The target is a BspA family leucine-rich repeat surface protein from Campylobacter.

Target sequence: MLQSDFKGLKYWDVSNVKSMTSMFEGCENFNQDLSSWDISKVKNMDFMFENCVNFNQDLSNWDTSKVDYMHKMFRNCHKLDKSIAQKWKLDQDYLF

Starting minibinder: MLERLVFEKGNYLLIERNGRWYIEDKDTGRRYSGEDPEEALLKAAVRFNLSDEEIREIRERIR

The two are predicted to dock like this:
């Protein structure tokens, strides 16, 4: 469970990260803009934002076409616009 | 010992073993793992509310 605002997360170099499974799972206050992250090598985002109940950042610019797993990536993200599923050409029930 | 203790703060351990990284809550034994050092450090920073100072210290040990 996390609360903290890591002012450097936006600038974190994740370009060599291969898995973000459960990265922010259960971080109920998490709501940082990660749109600048280079996720080009990430293969697994399963549960990445599960239970981030306040998360509402627009990640539609992420190229998720090479991500193999995104199961329940946004489960219980009550403030997130579900239209991102259509933008990524994925089943809404798969992501949410 | 095959495990190397990288960082301990309060109730949490950050462990390296054979190139894999683990974060453990000592009370529950709950672990999060990462195959990349940056993945593990980010998870630890988020879950343990690490300061910028602690993050820099851990990075020096991951190198």
């Amino acid at each position: 469970m996390l609360q903290s605002d890591f002012k450097g997360l936006k600038y974190w170099d994740v370009s060599n990260v291969k898995s973000m499974t459960s990265m922010f799972e259960g971080c109920e206050n998490f709501n940082q803009d990660l749109s600048s992250w280079d996720i080009s090598k990430v293969k697994n985002m399963d549960f990445m934002f599960e239970n981030c109940v306040n998360f509402n950042q627009d990640l539609s610019n992420w190229d998720t076409s090479k991500v193999d797993y995104m199961h329940k990536m946004f489960r219980n993200c009550h403030k997130l616009d579900k239209s991102i599923a259509q933008k990524w050409k994925l089943d809404q029930d798969y992501l949410f | 010992m095959l495990e190397r203790l990288v960082f301990e703060k309060g109730n949490y351990l950050l462990i390296e073993r054979n190139g894999r990284w683990y974060i453990e809550d000592k009370d529950t034994g709950r672990r999060y793992s990462g195959e990349d050092p940056e993945e593990a450090l980010l998870k630890a920073a988020v879950r343990f509310n690490l300061s910028d100072e602690e993050i820099r210290e851990i990075r020096e040990r991951i190198r």

All structures and binding effects here are computed, not measured.

## Mutant 1: E38→A/L42→Y

The starting minibinder is our first template, the best design so far. In its first helix, E38 grazes target W12 and V17, while L42 nestles among target L9, W12, M23 and W37. The pair of swaps is predicted to be very unfavorable for binding. No reliable pose emerges, perhaps because tyrosine is too bulky for leucine's spot.

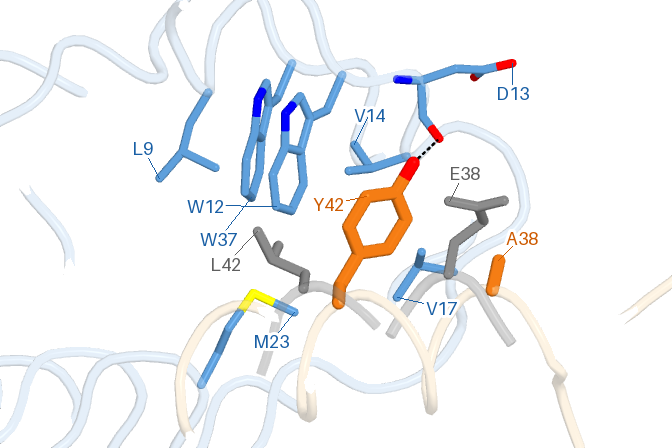
L42→Y/E38→A near target L9, W12, M23 and W37, with old side chains gray, new ones orange and target residues blue. Here and below, any dashes link polar atoms that lie close in one sampled model; the description keeps to bonds found in a majority of the models.

## Mutant 2: E39→N/R47→M

Binder E39 rests on target S19, and R47 touches target F24 while hydrogen-bonding to the backbone of S22, M23 and E25. The modelled interaction suffers. The binder's placement becomes uncertain, plausibly because methionine's side chain cannot donate those bonds.

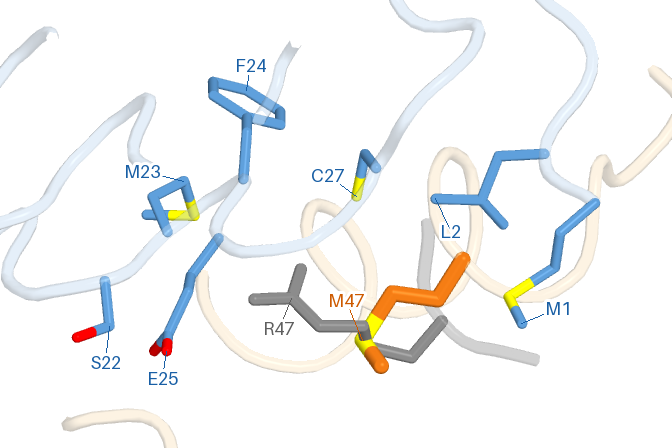
R47→M beside target S22, M23, F24 and E25.

## Mutant 3: V6→I/A45→G

V6, in the binder's first strand, has no steady target contact, and A45, in helix 1, skims target F6. Predicted binding strength shrinks sharply, leaving no dependable pose. Glycine may loosen the helix, though its effect is not isolated.

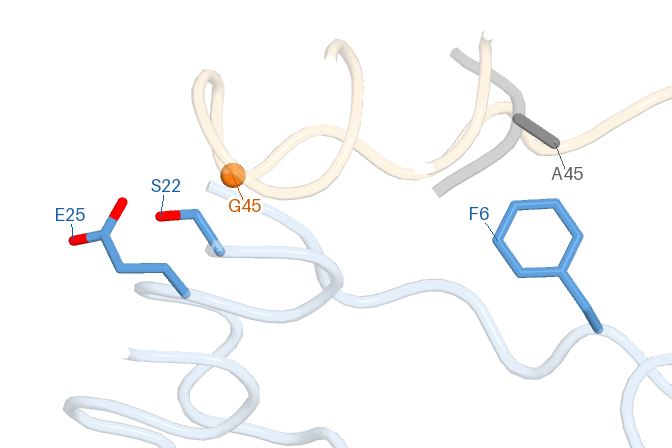
A45→G laid onto the template's pose, with target F6, S22 and E25.

## Mutant 4: L41→F/L42→W

Both binder leucines lean on target W12, and L42 also meets target L9, M23 and W37. The swaps are computed to be strongly unfavorable for binding. No convincing complex forms, and two large rings may simply overfill the space.

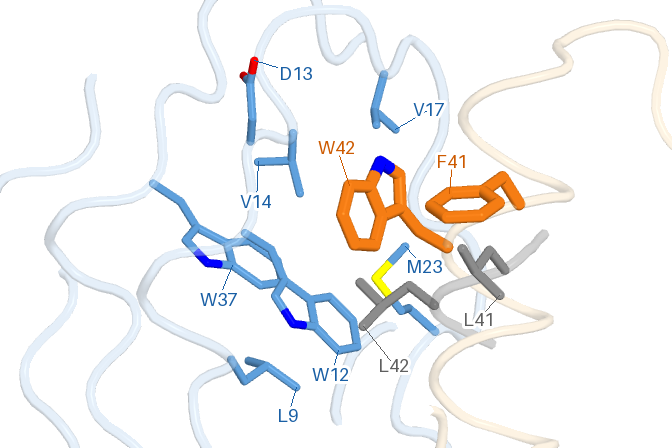
L42→W/L41→F among target L9, W12, M23 and W37.

## Mutant 5: Y32→R/E35→L

Y32, in the binder's fourth strand, brushes target E25, and loop residue E35 brushes target K18 and S19. The predicted interaction suffers, and the pose is unresolved. Such faint original contacts offer little explanation.

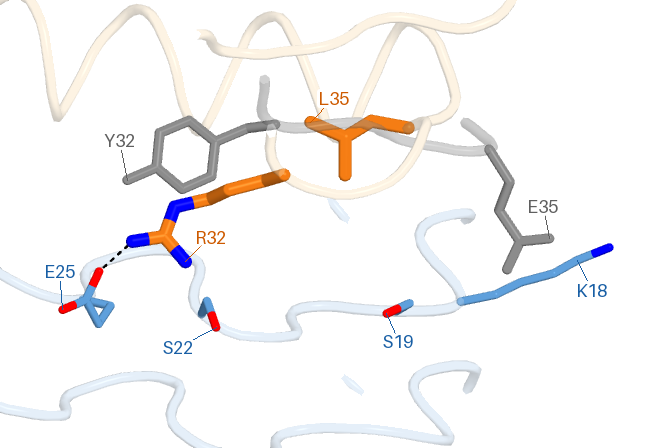
Y32→R/E35→L near target K18, S19 and E25.

## Mutant 6: L42→E/L50→M

Binder L42 sits against target L9, W12, M23 and W37, while loop residue L50 just reaches target F6. Modelled binding strength shrinks greatly, with no trustworthy pose. The likely cost is burying a charge among hydrophobic side chains.

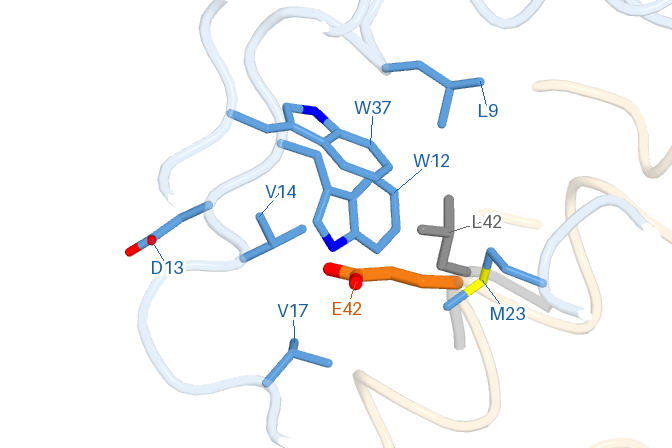
L42→E laid onto the template's pose, with target L9, W12, M23 and W37.

## Mutant 7: E38→N/R59→L

Binder E38 lightly touches target W12 and V17, and R59, in helix 2, also grazes that tryptophan. The combination is expected to be unfavorable for binding. It yields no clear pose, and the contacts do not reveal why.

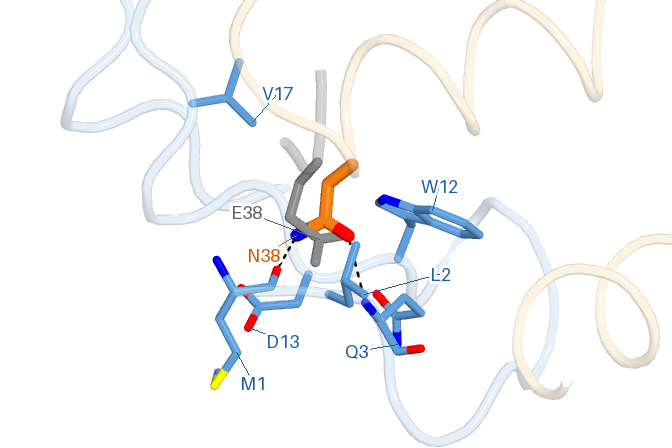
E38→N near target W12, D13 and V17.

## Mutant 8: A45→G/R59→W

Binder A45 and R59 make glancing contact with target F6 and W12, respectively. The computed interaction suffers. With no settled pose to inspect, a helix weakened by glycine is again only a suspicion.

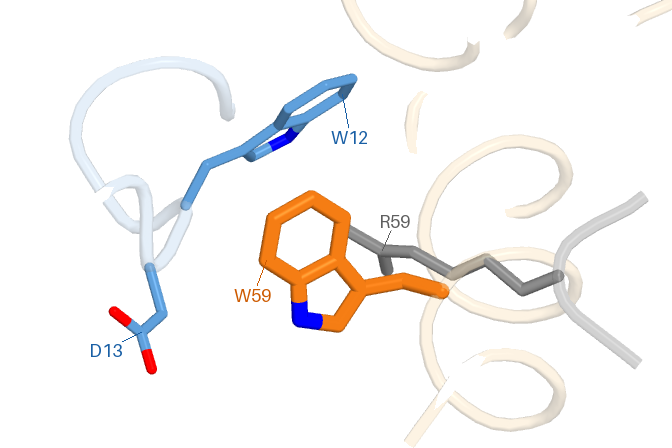
R59→W beside target W12 and D13.

## Mutant 9: D36→S/R47→H

Binder loop residue D36 skims target N16, V17 and K18, while R47 bonds to the target backbone at S22, M23 and E25 and touches F24. Predicted binding strength persists at about the same level, and the template stays.

H47 keeps the contact with target F24 and the bond to M23. S36 has no steady partner, and binder L42 loses target L9 and W37. Histidine can donate a hydrogen bond, so it may cover part of arginine's job.

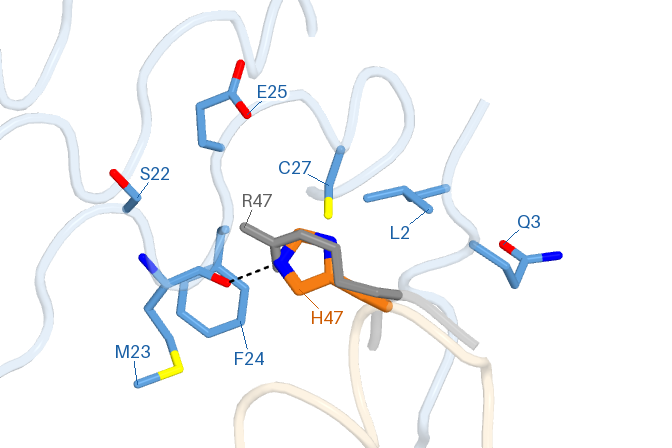
R47→H beside target S22, M23, F24 and E25.

## Mutant 10: A45→R/R47→Y

Binder A45 just reaches target F6, and R47 holds the target backbone around M23. These swaps are predicted to be highly unfavorable for binding. No reliable pose appears: arginine may crowd alanine's space, and tyrosine may be poorly shaped to make the backbone bonds.

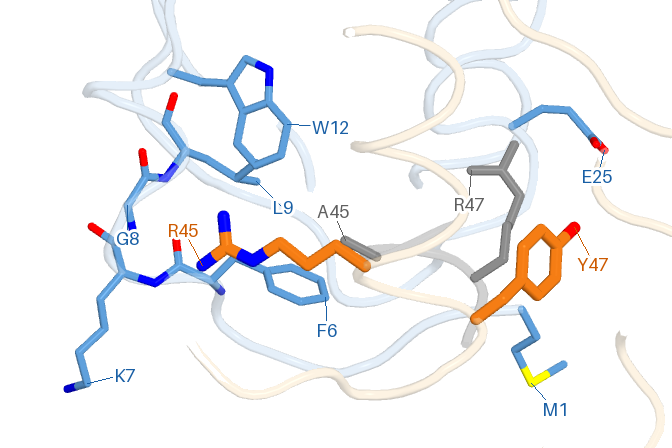
R47→Y/A45→R laid onto the template's pose, with target F6, L9, W12 and E25.

## Mutant 11: I55→Q/R59→Y

In the binder's second helix, I55 rests against target W12, which R59 only brushes. The modelled interaction benefits, and this mutant becomes the template.

Q55 still meets target W12, while Y59 lies against that ring and hydrogen-bonds to the backbone of target D13. Elsewhere, binder D36 forms a salt bridge with target K18, E35 touches the same lysine, and E39 reaches target M23. Tyrosine's ring and hydroxyl probably suit this mixed surface, but neither swap is tested alone.

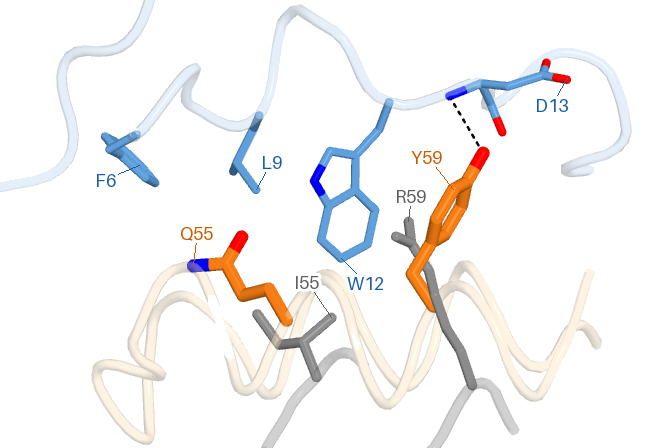
I55→Q/R59→Y near target F6, W12 and D13.

## Mutant 12: L42→V/N49→H

Binder L42 contacts target L9, W12, M23 and W37, whereas loop residue N49 has no steady partner. Computed binding strength grows, and both swaps join the template.

V42 trades target L9 for F24, and H49 makes no lasting contact. Binder A45 gains target W12 and D36 gains target V17, although binder V46, R47 and Y59 lose target F30, F24 and W12, respectively. A shorter hydrophobic side chain may let the helix settle closer, which would fit the poor showing of tyrosine, tryptophan and glutamate here.

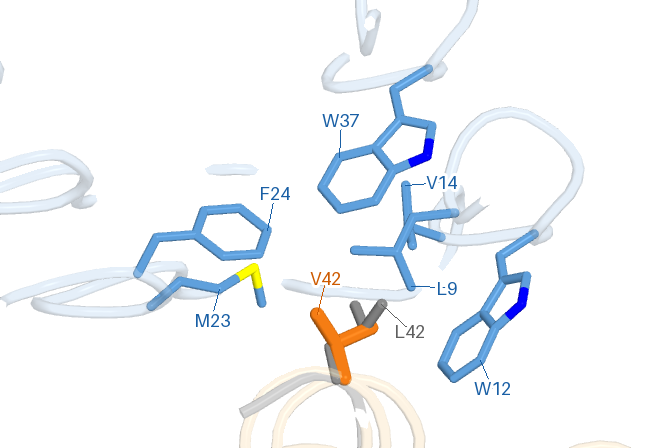
L42→V among target W12, M23, F24 and W37.

## Mutant 13: E39→I/D52→Y

Binder E39 lies against target S19 and M23, and D52, in helix 2, against target K7. The pair is modelled as very unfavorable for binding, with no dependable pose. Removing two acidic residues may spoil a charge match with the target's lysines.

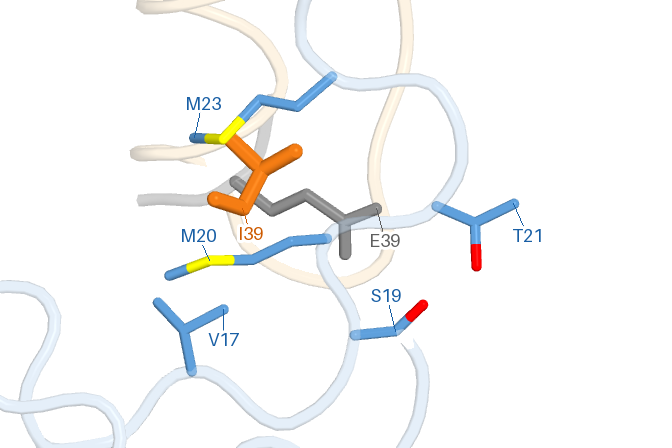
E39→I near target S19, T21 and M23.

## Mutant 14: E38→M/L50→M

Binder E38 now grazes target D13, N16 and V17, and L50 has no steady contact. The predicted interaction benefits greatly, making this the new template.

M38 presses against target W12, V14 and V17, while M50 finds no lasting partner. Binder V46 regains target F30 but loses C27, Y59 regains target W12, and V42 loses target W37. Methionine's long, flexible, nonpolar chain plausibly fills a patch that glutamate, alanine and asparagine cannot, though M50 could contribute indirectly.

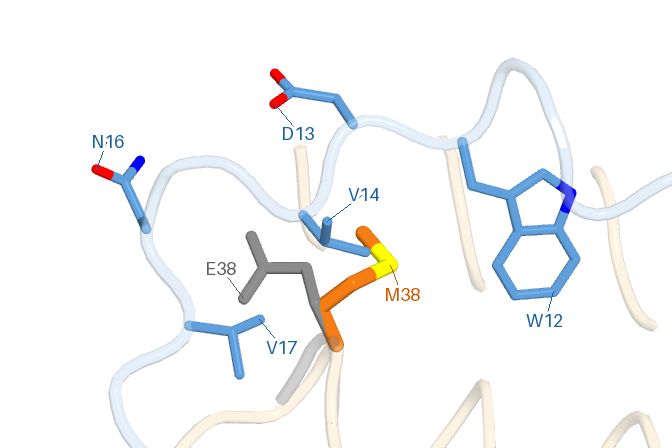
E38→M beside target W12, V14 and V17.

## Mutant 15: A45→G/Q55→M

In this template, A45 sits on target W12 and Q55 on target F6. Expected binding strength shrinks steeply.

G45 has no steady contact, M55 shifts to target W12, and binder Y59 loses its touch on target F6, while V46 picks up target C27. Every mutant carrying G45 has fared worse, suggesting that alanine's methyl group supports the packing, the helix or both.

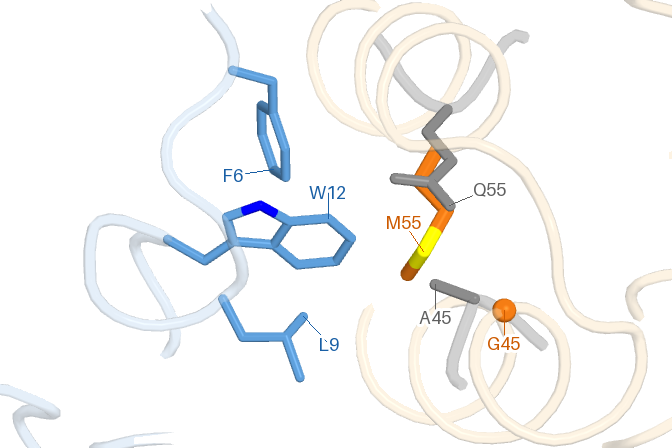
Q55→M/A45→G near target F6, L9 and W12.

## Mutant 16: L41→I/Y59→L

Binder L41 touches target W12, and Y59 spans target F6 and W12 while bonding to the D13 backbone. The swaps are computed to be strongly unfavorable for binding.

Both new residues still meet target W12, as Q55 now does, and binder E35 and V46 gain target S19 and C27, respectively. However, L59 makes neither the contact with target F6 nor the bond to D13, which is probably part of the cost.

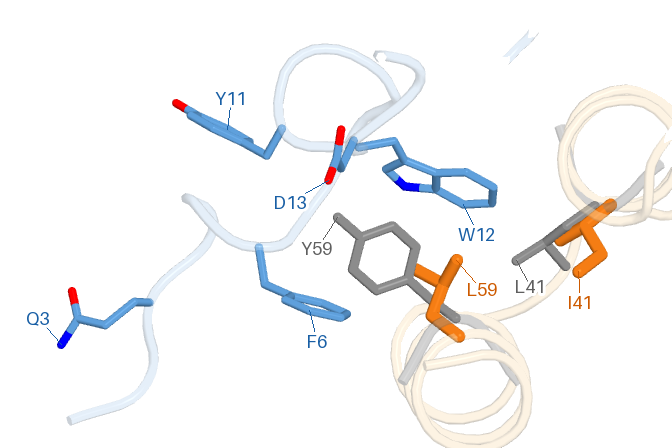
Y59→L/L41→I near target F6, W12 and D13.

## What the target wants

The best design is mutant 14, which carries E38→M/L42→V/N49→H/L50→M/I55→Q/R59→Y. It has a confidently modelled interface and is predicted to bind far better than the start.

Final sequence: MLERLVFEKGNYLLIERNGRWYIEDKDTGRRYSGEDPMEALVKAAVRFHMSDEEQREIYERIR

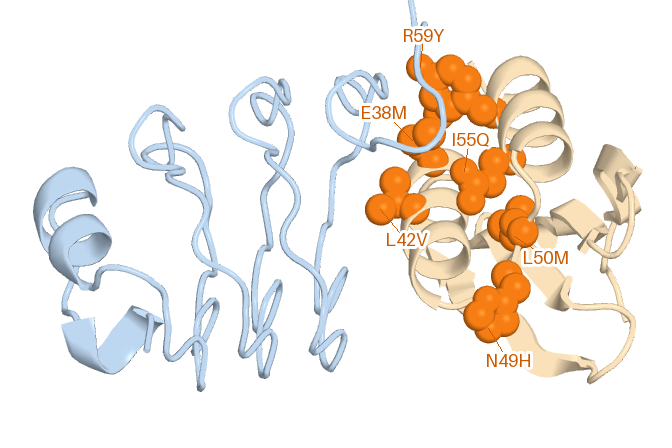
The final complex, with the target pale blue, the binder pale orange and side chains that differ from the start as orange spheres.

The predictions favor a binder that surrounds target W12 and covers the hydrophobic loop residues nearby. Helix 1 does most of this with nonaromatic side chains: methionine at 38 for target W12, V14 and V17, leucine at 41 and alanine at 45 for target W12, a compact valine at 42 for target W12, M23 and F24, and valine at 46 for target F24 and F30.

They also favor hydrogen-bond donors facing the target's backbone. Binder K43 bonds to target T21, and R47 to target S22, M23 and E25, with histidine apparently tolerated at 47. From helix 2, Y59 combines ring packing with a bond to target D13, while Q55 and R56 rest on target F6.

Because the swaps come in pairs, blame is tentative. Still, the predictions argue against large rings or a negative charge at binder position 42, glycine or arginine at 45, methionine or tyrosine at 47, and giving up E39 or Y59.